Side-chain edits in a minibinder against the MGS-like domain of carbamoyl phosphate synthase

An arginine set between two glycines in a loop is the most distinctive residue of the site examined here. The target was the MGS-like domain of the carbamoyl phosphate synthase large chain from Rubrobacter xylanophilus, and the binder was a 65-residue helical minibinder. All structures and outcomes below are model predictions, and none was tested by experiment.

Target sequence: QRLPESGRVYVSVADRDKRAAVLIARGFADLGFEVLASEGTAGVLRNNGLPAAVVPKIGEGGEDVLGLIERGGVDLIVNTPWGRGSRTDGYLIRRKALMHRVPCITTLAGAAAALQGIEARIRGETRRVHSLQDLYAART

Starting binder sequence: SIEEEIREIVQTIAELKRFLAAQVEGALESGGRRRRRHVFFAEVALNDLSTTFGFLREALEELAQ

The two are predicted to dock like this:
């Protein structure tokens, strides 16, 4: 219900997730989303023929993902954990997204579910309402 | 805190299990390309679960210290 149907999606995933992320990010691009990514993720996406704008790492200069969230420059975030020890960046991203009401998805299965839900809504297809009904029910 | 992390990890596992079950059910109810897509997403969920189980194991080790 609160997932955007278009806009800009930021994708930053752990190395182990990068292959599956290509398929998911391509799904978002096919729906018309502009794909933004961290450097390592963007490299993999580009090597697979998917345009992706690189967003600098937090603290490396220029506008990073936190700045994008603050100014409304990103509508959806897919950020899988880089192990537990790299909590600083992921925690900052999730907290900033929450404060600015940007949906932040932390598993690839969650990103796939979001993609499926958005696809169904855009095509006007409500026949598979289990995900949407679950989202509404979880609202309470 | 480590306790909050553990609770979040457990909630993530529950969500992954629900998603996996839905994909497996979809695969059993369909064929052809639709079945292949369901199986692909089931595999994604299994990979997420494997990773998340590892996170939980590490967190529990920290809790026990």

Each mutant was made from, and compared with, the best design so far, called the reference. Edits always refer to the binder.

V44A shortened a valine in helix 2, whose contacts were unknown because the starting design could not be placed reliably on the target. When it was introduced, predicted binding was weakened. The mutant also lacked a dependable pose, leaving the loss unexplained.

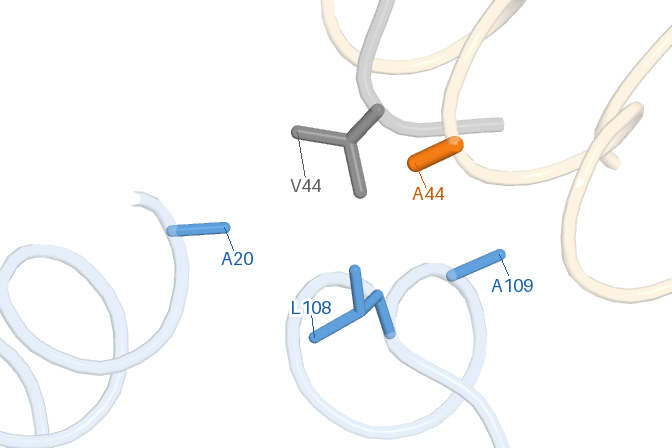
V44A near target A20, L108 and A109, with the old side chain gray, the new one orange and target residues blue. Here and below, any dashes link polar atoms that lie close in one sampled model; the text goes by what most predictions agree on, which may be fewer bonds.

A45H replaced the neighboring alanine, also without known partners, with an imidazole ring. The edit seemed to hurt modelled binding. Placement remained uncertain, so no contact could be blamed.

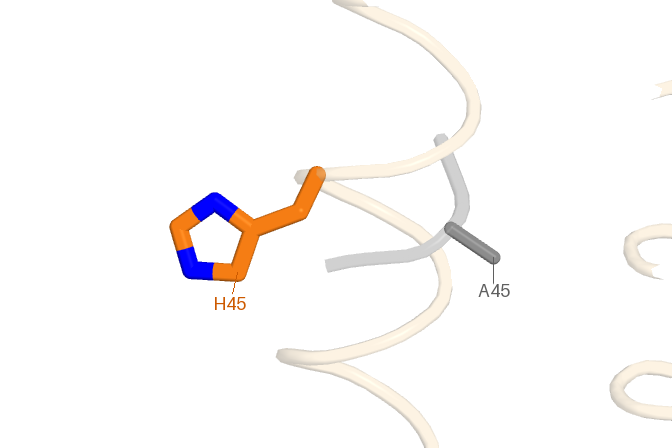
A45H, with the old binder laid onto the new pose and no target residue close enough to draw.

F40S/E62D removed an aromatic ring and shortened an acidic side chain in helix 2, neither with assignable contacts. This form was predicted to grip the target less tightly. It found no clear binding mode, and the two effects could not be separated.

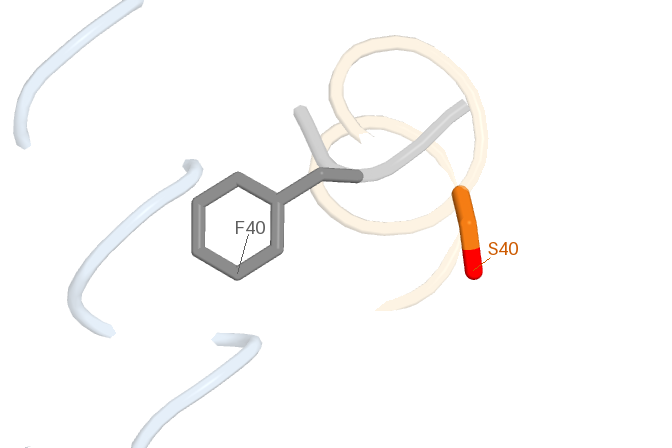
F40S, with the old binder laid onto the new pose and no target residue within drawing range.

F41Y/T52R added a hydroxyl and a long cationic side chain to helix 2 of the still unplaced binder. Carrying both, it was predicted to bind far better, and it became the reference. In the pose that emerged, Y41 lay against target A112 and Q116, while R52 contacted target P81 and hydrogen-bonded to the backbone of target T106. Engaging both a helix and a loop may have fixed the orientation, although neither edit was tested alone.

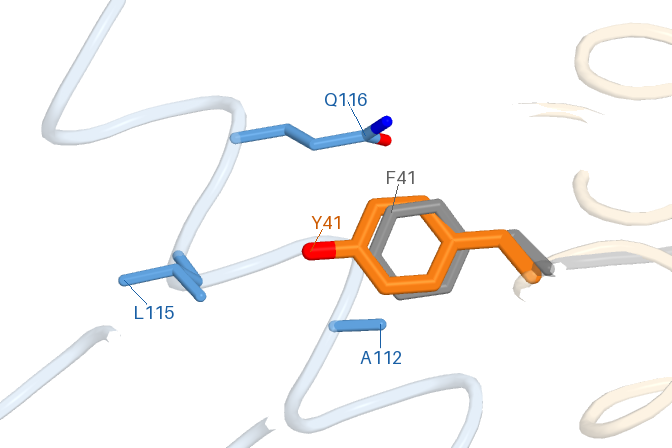
F41Y beside target A112, L115 and Q116.

D48N/R52P altered that arginine and an aspartate one turn away. Binder D48 had touched target T107 and hydrogen-bonded to the target backbone at L108 and A109, despite the nearby like charge of target D17. Following these edits, computed binding was far worse, and the defined pose disappeared. Proline cannot reproduce the arginine's hydrogen bond and may have distorted helix 2, while asparagine may accept backbone hydrogen bonds less well than aspartate.

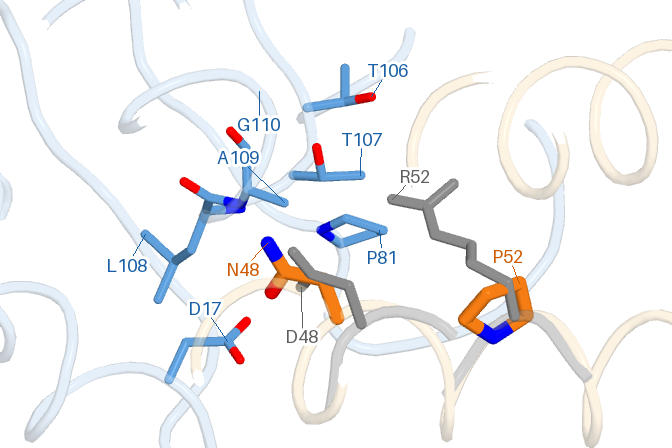
D48N/R52P laid onto the earlier pose, with target D17, P81 and T106 through G110.

A45P placed proline where alanine had only grazed target A109. The prediction was far worse binding, with no reliable placement. Proline lacks the amide hydrogen needed within a helix, so disruption of helix 2 was a likely cause.

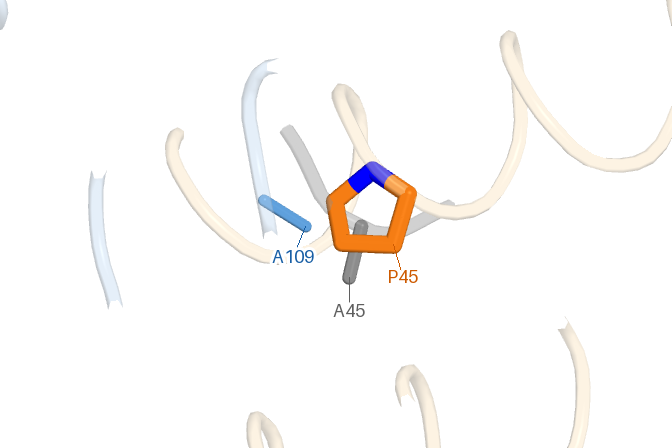
A45P laid onto the earlier pose beside target A109.

A45I put a branched side chain at the same light contact with target A109. When it entered the reference, predicted binding was greatly weakened. I45 packed against target A109 and binder T51 gained target R16, but binder V44, D48 and E58 lost their contacts with target A109, T107 and R84, respectively. The added bulk apparently displaced the helix.

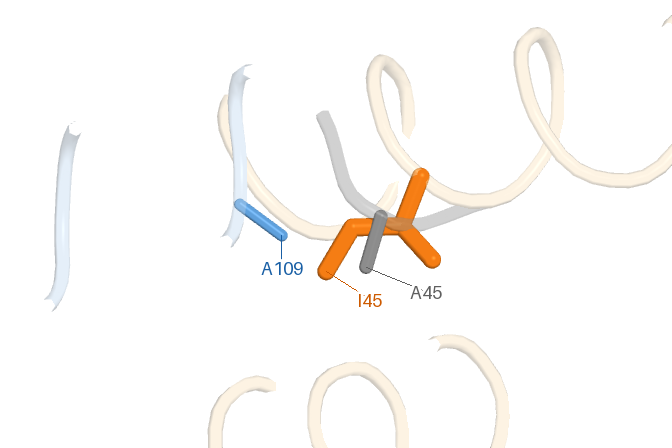
A45I next to target A109.

L16F/F55V enlarged a helix 1 leucine that rested on target T107 and shrank a helix 2 phenylalanine that covered target P81, G83 and R84. The pair appeared to hurt modelled binding severely, and no trustworthy pose remained. Crowding at the first position, lost loop coverage at the second, or both could have been responsible.

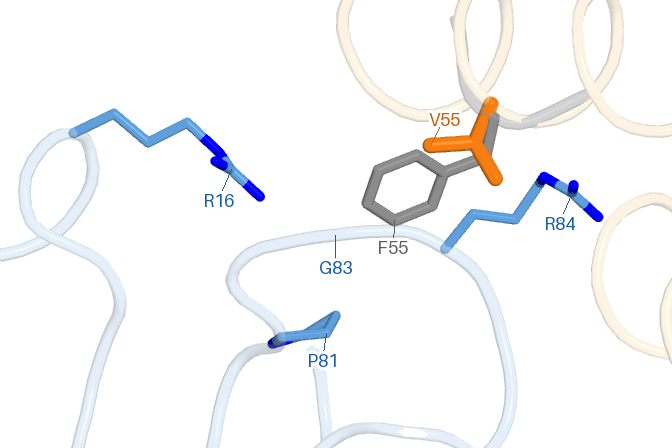
F55V laid onto the earlier pose, with target R16, P81, G83 and R84.

R37L removed a helix 2 charge that had marginal contact with target L115. This form was expected to grip the target about as tightly, and the reference was retained. L37 made no persistent contact, suggesting that the position contributed little in this design.

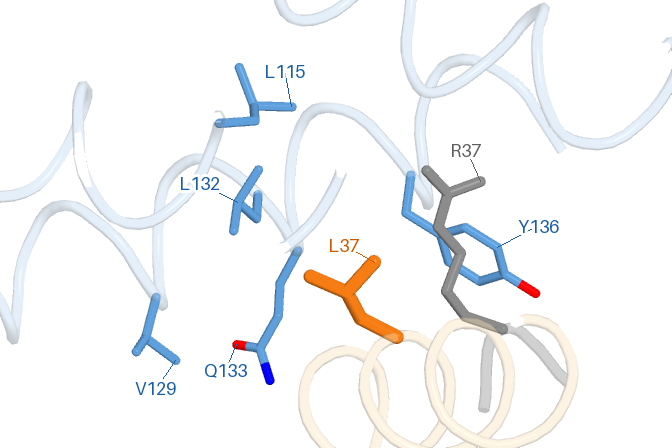
R37L with target L115, V129, L132, Q133 and Y136.

F55W enlarged the ring lying on target P81, G83 and R84. With tryptophan, the binder was predicted to bind better, and the edit was carried forward. W55 kept the same partners, and its broader indole plausibly covered the proline and exposed glycine backbone more fully. The other shifts did not explain the gain: binder D48 and R52 lost packing against target T107 and P81, respectively, and R52 approached the like-charged target R16.

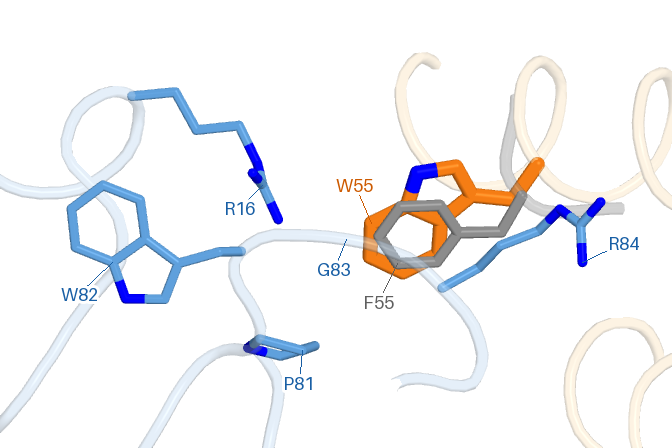
F55W with target R16 and P81 through R84.

E5R/F19M changed two helix 1 residues. E5 had formed a salt bridge with target R84, and F19 had lain across target A109, A112 and A113. After these edits, the target was predicted to be bound far less well. R5 had no stable partner, M19 touched target A109 and G110, and binder W55 and E62 lost their links to target G83 and R84, respectively. Charge reversal beside the target arginine was a plausible cause, although the loss of the ring may have contributed.

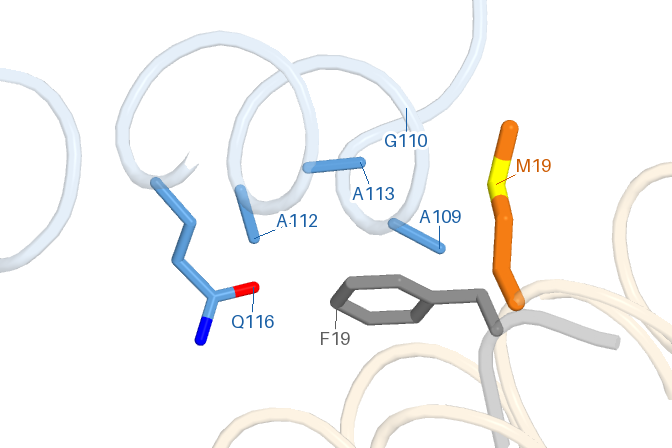
F19M with target A109, G110, A112, A113 and Q116.

L16I/E58L reshaped the leucine on target T107 and removed a helix 2 salt bridge to target R84. The computed verdict was far worse binding, without a settled pose. Leucine cannot pair with the arginine's charge, and isoleucine's branching may have fitted poorly against the threonine, but neither effect was isolated.

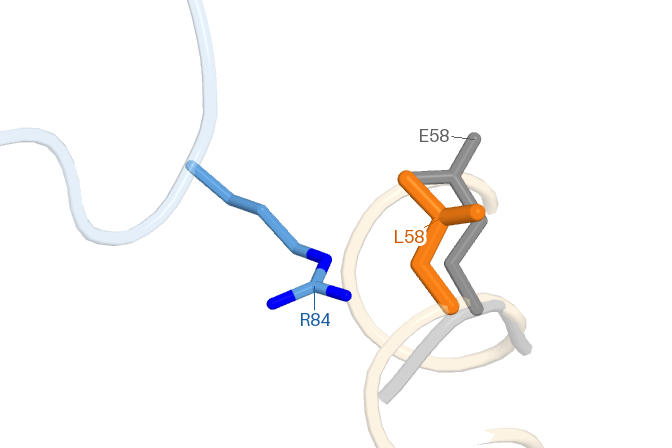
E58L laid onto the earlier pose beside target R84.

H38Q replaced a helix 2 histidine that only brushed target Q116. When it was introduced, predicted binding fell sharply, and the binder could no longer be placed with confidence. So slight a contact did not account for so large a loss.

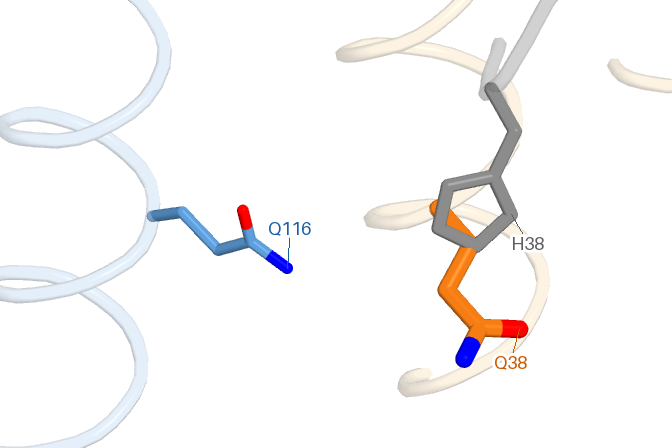
H38Q near target Q116.

A45M tried a long, flexible side chain at the alanine bordering target A109. It seemed to damage modelled binding badly, leaving no dependable pose. Histidine, proline, isoleucine and methionine had now all fared worse than alanine, suggesting a need for a small, helix-compatible residue.

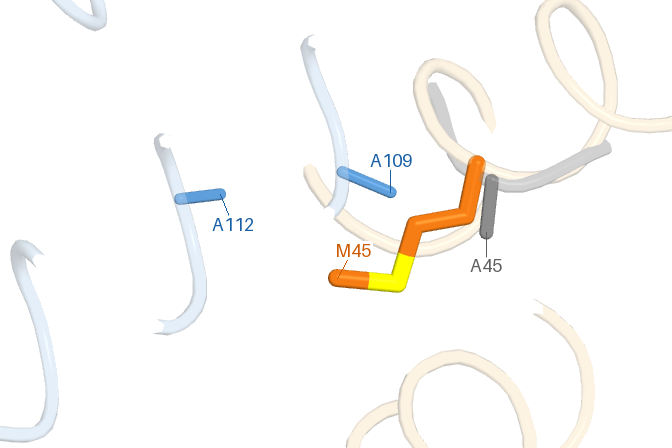
A45M laid onto the earlier pose, with target A109 and A112.

Q23F/R34E replaced a helix 1 glutamine hydrogen-bonded to target Q116 and a helix 2 arginine with no lasting target contact. This form was predicted to grip more tightly and became the reference. F23 spread over target A109, A112, A113 and Q116, while binder F19 exchanged target A112 for G110. Small alanine side chains leave a shallow nonpolar surface suited to a ring, which may explain the gain. E34 remained unengaged, though an indirect contribution could not be excluded.

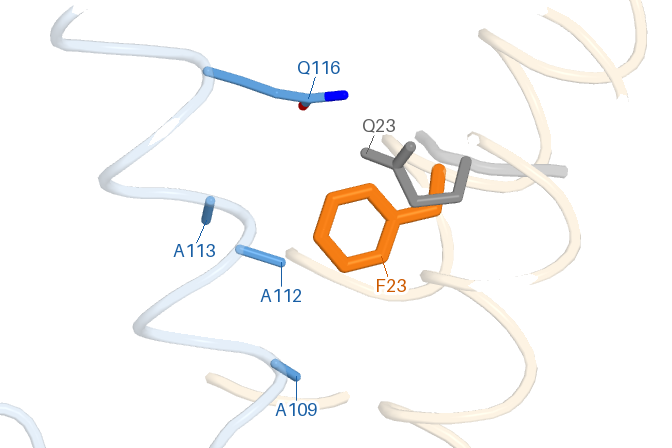
Q23F with target A109, A112, A113 and Q116.

F19Y/F23N made both phenylalanines on that alanine-rich target helix more polar. Carrying these edits, the binder was predicted to bind far worse. Y19 contacted target A109 and A113 and hydrogen-bonded to target Q116, whereas N23 held no steady contact. The new hydrogen bond apparently failed to compensate for the lost nonpolar packing.

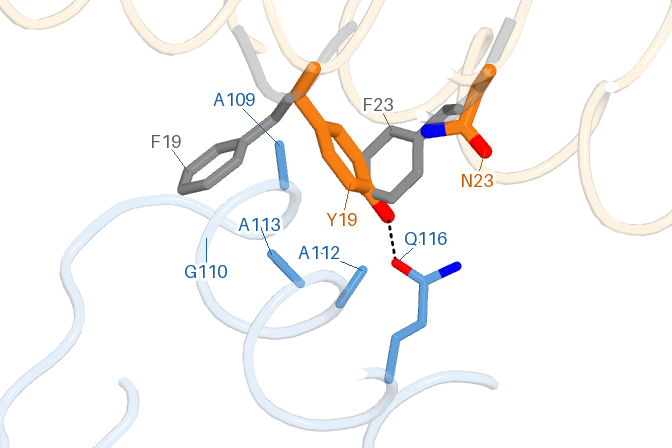
F19Y/F23N with target A109, G110, A112, A113 and Q116.

F23N/V44I again removed the ring from that helix and also enlarged a valine seated on target L108 and A109. Following the pair, expected binding was far worse. I44 additionally reached target A20 and I24, but N23 scarcely met target Q116, binder L16 left target T107, and binder F19 shifted from target G110 to A112. Two large losses sharing F23N pointed to that edit, although it was never tested alone.

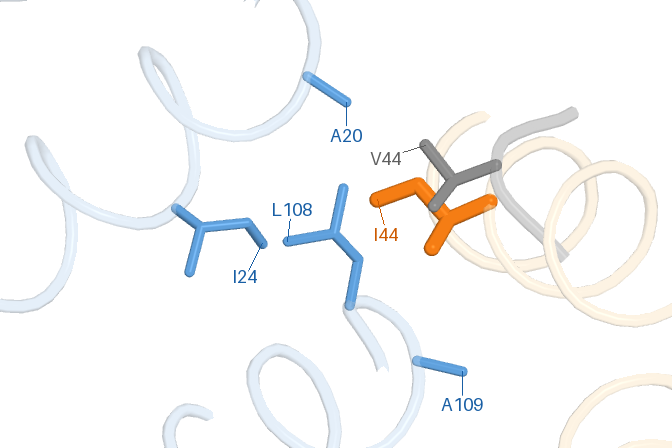
V44I with target A20, I24, L108 and A109.

L16S/E58Y exchanged the leucine on target T107 for a small polar residue and the glutamate paired with target R84 for an aromatic one. The predicted result was far weaker binding, with no secure placement. Lost packing and a lost salt bridge were both plausible causes.

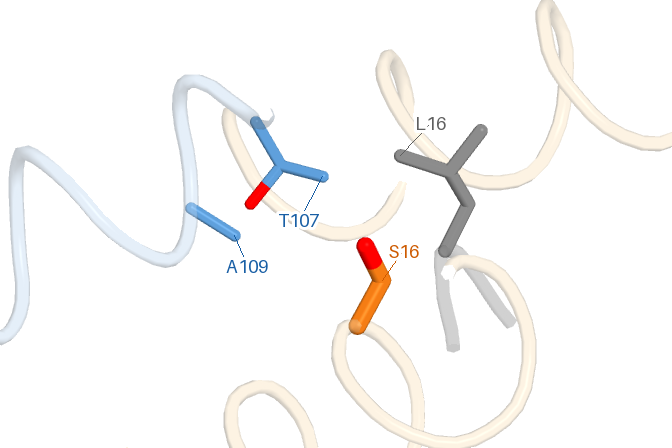
L16S near target T107 and A109.

F19H/V44L changed the ring on target A109, G110 and A113 and the valine on target L108 and A109. When both were introduced, predicted binding was essentially unchanged, and the reference was kept. H19 retained only target A113, while L44 added target I24 and binder D48 regained target T107. Gains may have offset losses, or both edits may simply have been tolerated.

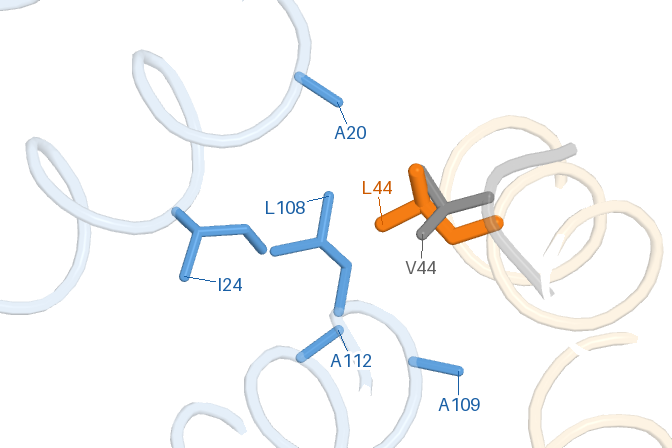
V44L with target A20, I24, L108, A109 and A112.

The best design overall carried Q23F/R34E/F41Y/T52R/F55W. It had a confidently modelled interface and was predicted to bind far better than the starting design.

Final binder sequence: SIEEEIREIVQTIAELKRFLAAFVEGALESGGRERRRHVFYAEVALNDLSTRFGWLREALEELAQ

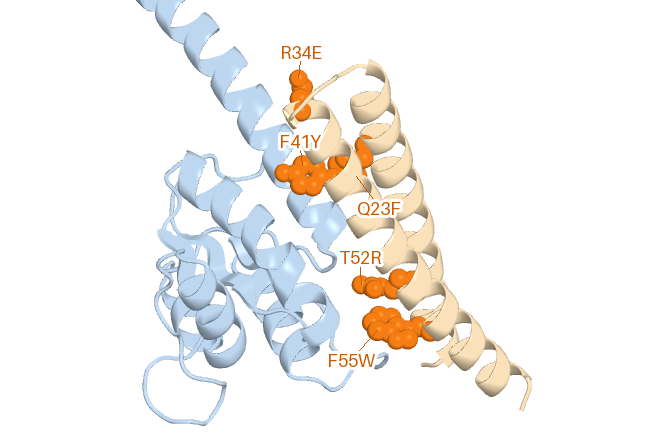
The final complex, with the target pale blue, the binder pale orange and side chains that differ from the start as orange spheres.

Overall, the predictions favored broad aromatic side chains against this target's small residues. Binder F19, F23 and Y41 covered the target helix from A109 to Q116, with position 19 appearing more tolerant than 23, and binder W55 covered the target loop at P81, G83 and R84. Nonpolar residues completed the packing, with binder L16 on target T107, binder F40 on target A20 and L23, and binder V44 on target L108 and A109.

The favored polar arrangement surrounded target R84 with binder E5, E58 and E62, and used binder D48 and R52 to hydrogen-bond to the target backbone at T106, L108 and A109. Histidine was preferred to glutamine at binder position 38 and hydrogen-bonded to target Q116 in the final model. Binder R37 paired there with target E119, although it had earlier been replaceable. The predictions argued against proline within helix 2 and added bulk at binder position 45. On the less certain evidence of paired edits, they also argued against a small polar residue at binder position 23, replacement of binder L16, and removal or reversal of the negative charges around target R84.